Student: The target is a bacterial purine nucleoside phosphorylase: MAAGYRHAAPIPGVTHAVTTRHGPAFGRVGTDEATAQAAAECAAHLRMDGTAWAHQMHGDVVLRATRHGLAGQADALWTTTPGLLLAGRSADCPIILVAGRRTDDTPVVGFAHASWRSTVQGITRNLLQAMDARPASLRAIIAPSAGPCCYEVGPEVREAALAALGPQAAAFFRSGHSDQENFDLWAANEAQLRAGGVAAERIQNMRVCTICQGRDFWSWRRQKEAAGRFAGLIGLG

The starting design is an 82-residue minibinder: MLVLKFIDEKEYEENREKFEKLIKIIYKAAEKAKNKPVDPADILFDEVIDYAEENGEPELYLFFEKYASELYKLFKEILEEL

Folding the sequences together gives this model.
């Protein structure tokens, strides 16, 4: 029997999980009734007080969530509210989960929905800035997502990455099986985490490609119109 | 109309303006996808996101997401006709 939740290595004082296609059924962005139901199931299962989510727009906006429900239009949420779970939904895009402690030692958690657009706009950098945690306290998880083995993109994506992130972004592109290149969203977001002070040994990439390896995870590239959504989850408690 | 093969007629009429905008975008996306080696589903999403950003219409993207499965089927039918 396939489990509805997958877990990376524990972080003390932090609840985190990734749902699978056998777990709560998250709806598409903008289907708030289905999302609220899945969010409530996650909170109950993980013994949290509630769940916050966003209307993810493939942009660079970060919002603070303070209560159960829709926080607004954003591709990242963060919170210091104990017992509040944050849910970032995906079917291929990385969900970056981050935990840390602010300078006054207040625990803080967040997620970033790191589509290619959000990645080149610096969503992970923006999340780290908003959390304002001490760098030495930071830990991150990269949830199952489209990997560098499979995430083929057109040249306009490379051009956008170079324009926004500078010439070093060329290192995130690899030759694929076709005339197009593969964009390593894992490496691109790891670079933003590292630049924000997260030590390499404190970044856990779960290293499951949703396109070629992740039968237990939804993938828009693989399943198209049949794809559901899974969620990366993080909360204090 | 081809869209009514995939979208309930009452829903279409209640949201006619948004669906009419999306159908135009879907035709544009199908033309782009016809000659490109990338996954055509990505081109569809990219076209809707680009339009919504360029025109300050984030609610159109959220509406697209709500019907993404049905609109992708429409997109595939249009693409096959080209």

How does it sit?

Tutor: All the structures and binding outcomes here are computed, not measured. The binder's helix 3 lies against target H58, R117, W220 and R221, and the preceding loop reaches target Q180 and K224. Helix 4 spans target Q73, M57, R28 and E225.

Student: What does the binder mutation E53H do?

Tutor: E53, in helix 3, has no lasting target contact. Histidine is predicted to strengthen binding greatly, and it is kept. It hydrogen-bonds to the backbone of target M57 and rests against target H58, probably anchoring the helix to that loop, although binder E65 and K66 lose backbone hydrogen bonds to target R28.

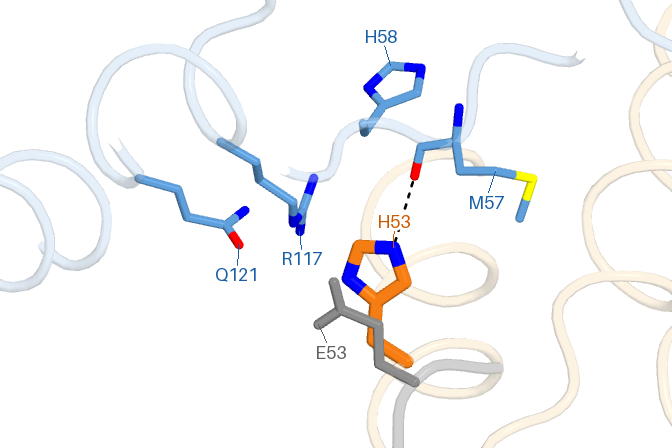
E53H is shown near target M57 and H58, with the old side chain gray, the new one orange and target residues blue. Only one of the repeated predictions is pictured each time, with dashes for its possible hydrogen bonds; only those that persist from model to model count as bonds in the text.

Student: What about F45M+D46V?

Tutor: In helix 3, F45 touches target W220, while D46 forms a salt bridge with target R117 near the like-charged E156. The pair is predicted to weaken binding sharply against the best design so far, and is dropped. M45 only grazes target H58, and V46 target W116. Losing the ring's shape may matter, but neither mutation is tested alone.

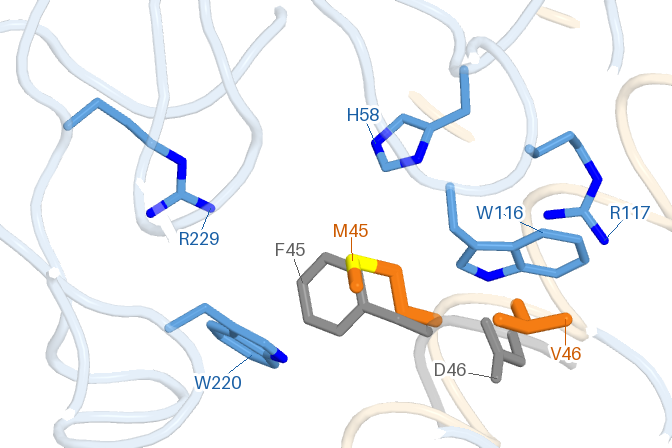
F45M+D46V is shown with target H58, W116, R117 and W220.

Student: And L62I+K73R, in helix 4?

Tutor: L62 lies against target H55 and M57, and K73 against target E225. Predicted binding is about the same, so neither is kept. Both replacements retain those partners, with I62 adding target Q73; similar chemistry apparently serves equally well.

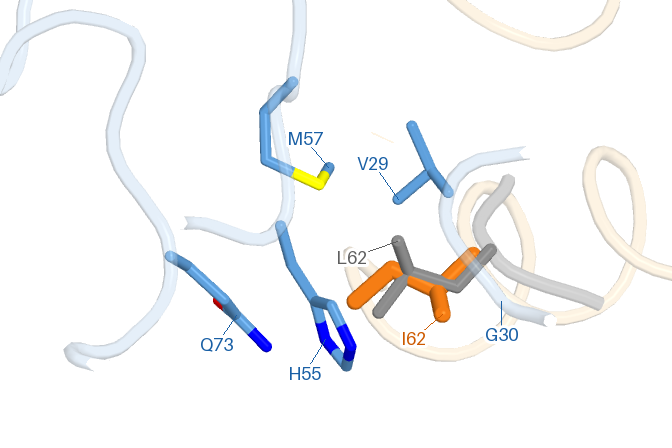
L62I is shown with target H55, M57 and Q73.

Student: What happens with E65D?

Tutor: E65, in helix 4, touches target V29 and forms a salt bridge with target R229. Shortening it is predicted to weaken binding, so glutamate stays. D65 keeps the bridge but trades packing against V29 for a hydrogen bond to its backbone, suggesting that the longer side chain fits better.

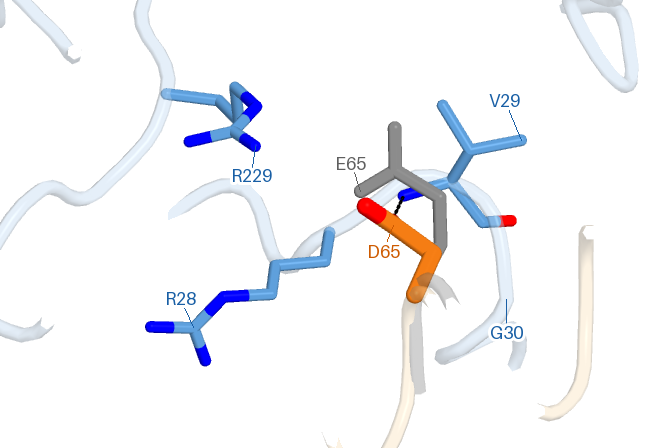
E65D is shown with target V29 and R229.

Student: How does I49Y fare?

Tutor: I49, in helix 3, nestles against target H58 and R117. Tyrosine is predicted to weaken binding greatly and is discarded. The variant cannot be placed reliably, so crowding by the larger ring is only a guess.

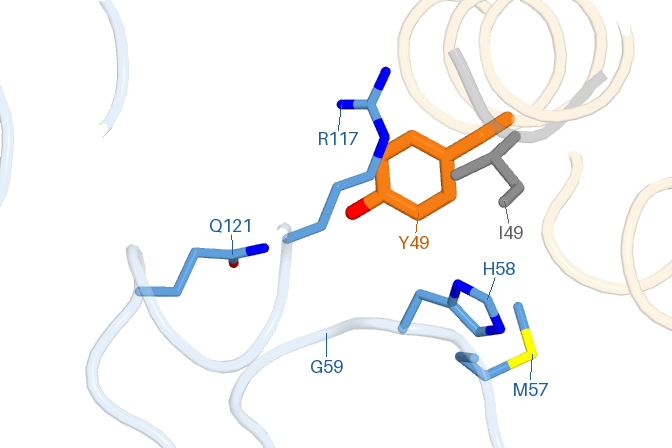
I49Y is shown with target H58 and R117.

Student: And E59W+S69A?

Tutor: In helix 4, E59 hydrogen-bonds to target Q73, and S69 to target R28 and the backbone of target E225. Binding is predicted to weaken greatly, so both original residues stay. W59 finds no stable partner, and A69 merely touches E225. The lost hydrogen bonds are a plausible cause, though the two effects cannot be separated.

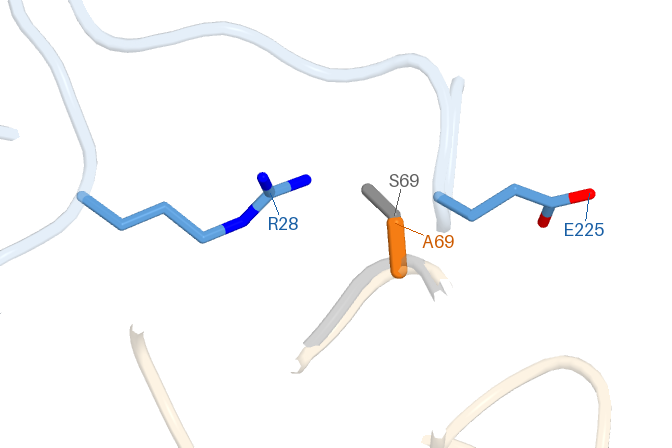
S69A is shown with target R28 and E225.

Student: What about D46F+K76R?

Tutor: D46 pairs with target R117, and K76, in helix 4, with target E225. The variant is predicted to leave binding roughly unchanged and is set aside. R76 keeps its salt bridge, while F46 loses its own and just brushes target W116. New contacts elsewhere, including a hydrogen bond from binder D42 to target W220, may compensate.

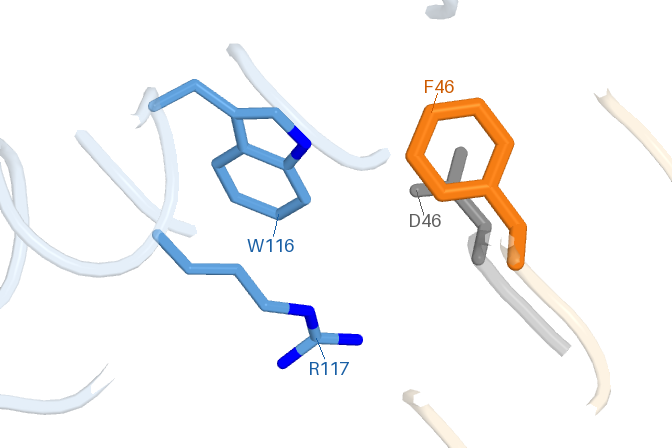
D46F is shown with target W116 and R117.

Student: What does D39Q do?

Tutor: D39, in the loop before helix 3, forms a salt bridge with target K224. Glutamine is predicted to strengthen binding and joins E53H in the best design so far. Q39 lies against target R221 and hydrogen-bonds to it; the longer, neutral side chain probably reaches that arginine more comfortably.

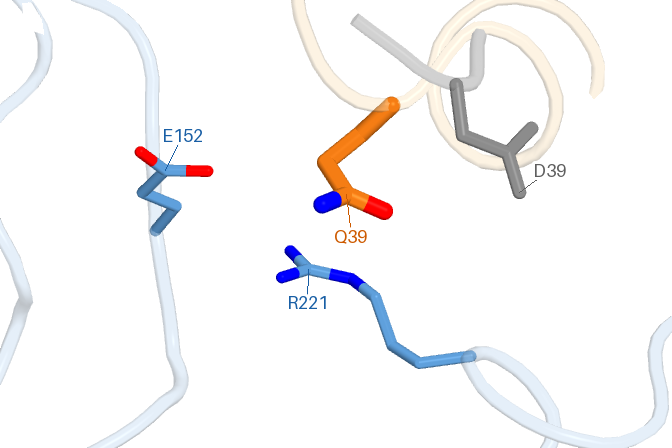
D39Q is shown near target E152 and R221, with the old binder laid onto the new pose.

Student: And H53M?

Tutor: Binder H53 hydrogen-bonds to the backbone of target M57. Replacing it is predicted to weaken binding, so histidine remains. M53 makes no persistent contact, which suggests that the polar ring supplies something a flexible, nonpolar chain cannot.

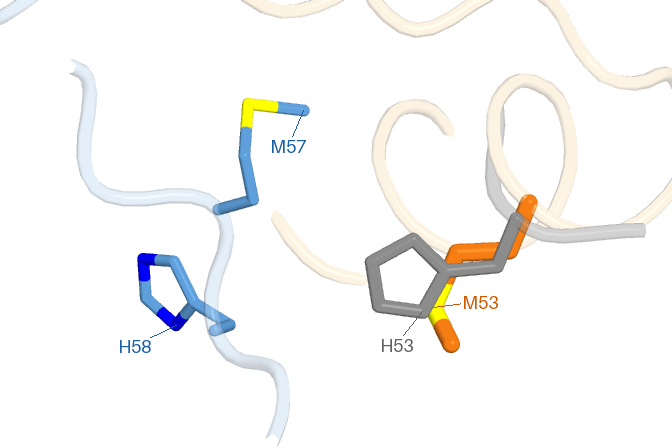
H53M is shown with target M57 and H58.

Student: What happens with I49E?

Tutor: Binder I49 still sits against target H58 and R117. Glutamate is predicted to weaken binding severely and is rejected. This variant's placement is uncertain, so contacts cannot explain the result. The position may need a compact hydrophobic group despite the nearby positive charge.

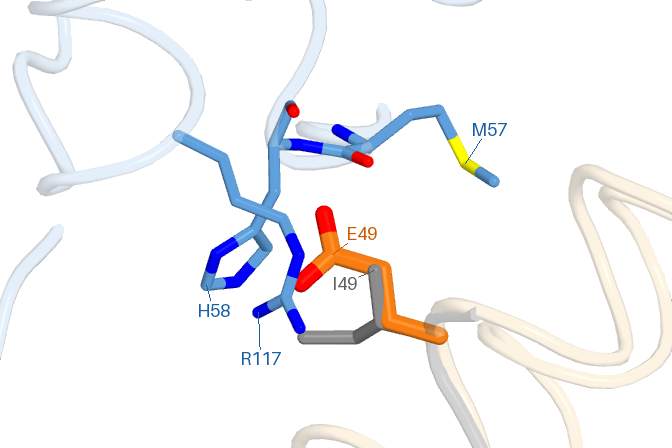
I49E is shown near target H58 and R117, with the variant laid onto the earlier design's pose.

Student: How about V38F+A41E?

Tutor: Loop residue V38 touches target E152 and Q180, and A41, in helix 3, touches target W220. Together the mutations are predicted to strengthen binding, and both are carried forward. F38 only skims Q180, while E41 lies against target W220 and K224, despite the nearby negative E225. Binder D42 gains a hydrogen bond to W220, and binder F45 shifts from W220 to target H58. Glutamate's reach may help, but neither mutation can be credited alone.

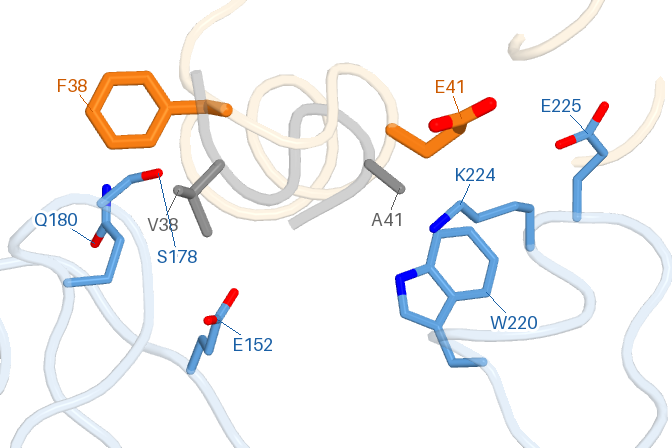
V38F+A41E is shown with target Q180, W220, K224 and E225.

Student: And A68S?

Tutor: A68, in helix 4, rests against target R28. Predicted binding hardly moves, so alanine stays. Serine keeps that contact and adds a hydrogen bond to R28, which perhaps only repays the cost of taking its hydroxyl out of water.

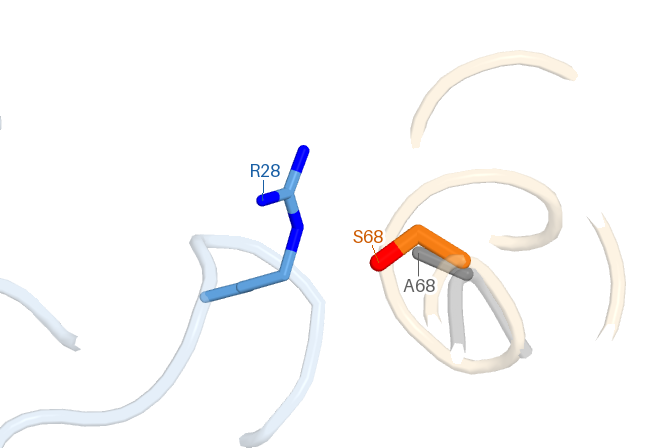
A68S is shown with target R28.

Student: What does F45W do?

Tutor: Binder F45 now contacts target H58. The larger ring is predicted to weaken binding and is not adopted. W45 meets target W220 instead, while binder Y72 loses W220 and binder K76 loses its salt bridge with target E225. Despite gains around H58, the extra bulk may unsettle helix 4.

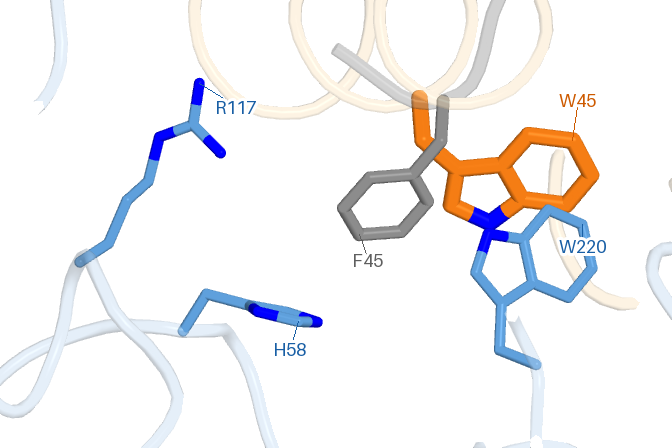
F45W is shown with target H58, R117 and W220.

Student: What about Y72R?

Tutor: Y72, in helix 4, lies against target W220 and E225. With arginine, binding is predicted to weaken, so tyrosine is retained. R72 touches the same residues, though binder H53 loses contact with target H58. The local contacts explain little; an aromatic ring may simply suit the tryptophan better.

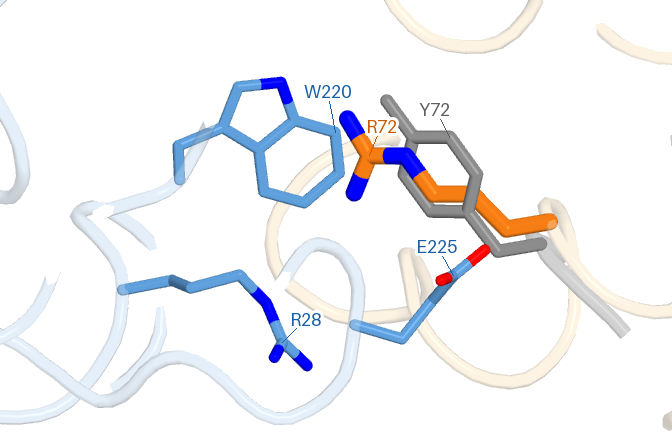
Y72R is shown with target W220 and E225.

Student: And Y61F?

Tutor: Y61, in helix 4, touches target V29 and M57. Removing its hydroxyl is predicted to make little difference to binding, and the best design so far stands. F61 keeps only the M57 contact, suggesting that the ring matters more than the hydroxyl.

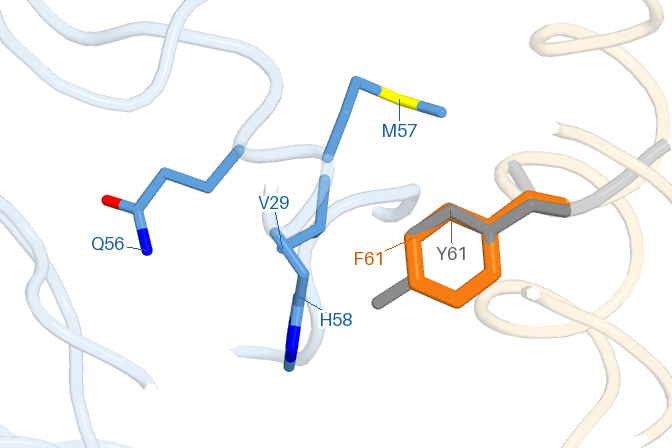
Y61F is shown with target V29, M57 and H58.

Student: Which design is best overall?

Tutor: The one carrying V38F+D39Q+A41E+E53H. Together these mutations are predicted to strengthen binding greatly over the start, and the interface is modeled with confidence. Its sequence is: MLVLKFIDEKEYEENREKFEKLIKIIYKAAEKAKNKPFQPEDILFDEVIDYAHENGEPELYLFFEKYASELYKLFKEILEEL

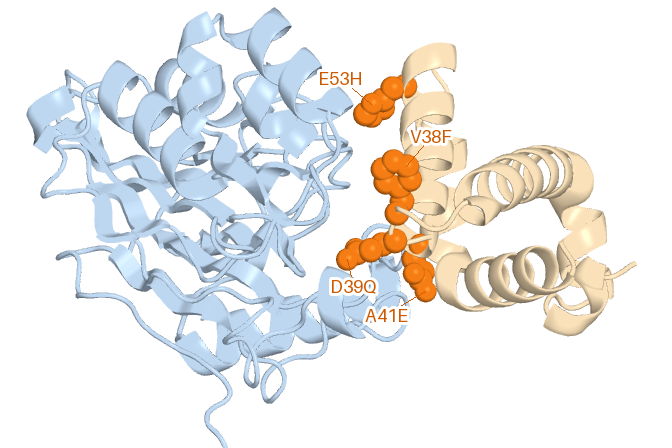
The final complex is shown with the target pale blue, the binder pale orange and side chains that differ from the start as orange spheres.

Student: What does this target want from a binder?

Tutor: The predictions favor histidine at binder position 53, bonding to the backbone of target M57, and glutamine at 39, against target R221. They favor F38 and E41 as a pair. Along helix 3, they prefer phenylalanine at 45 beside target H58 and compact, hydrophobic isoleucine at 49 beside target R117, with nearby acidic residues meeting the target's arginines. Along helix 4, they prefer glutamate's length at 65, an aromatic ring at 72 against target W220, and polar E59 and S69, though those two are only tested together.

They disfavor tyrosine or glutamate at 49, tryptophan at 45, methionine at 53, aspartate at 65, arginine at 72, and the pairs F45M+D46V and E59W+S69A. Conservative changes at 61, 62, 68, 73 and 76 appear tolerated, but an extra hydrogen bond does not by itself ensure stronger predicted binding.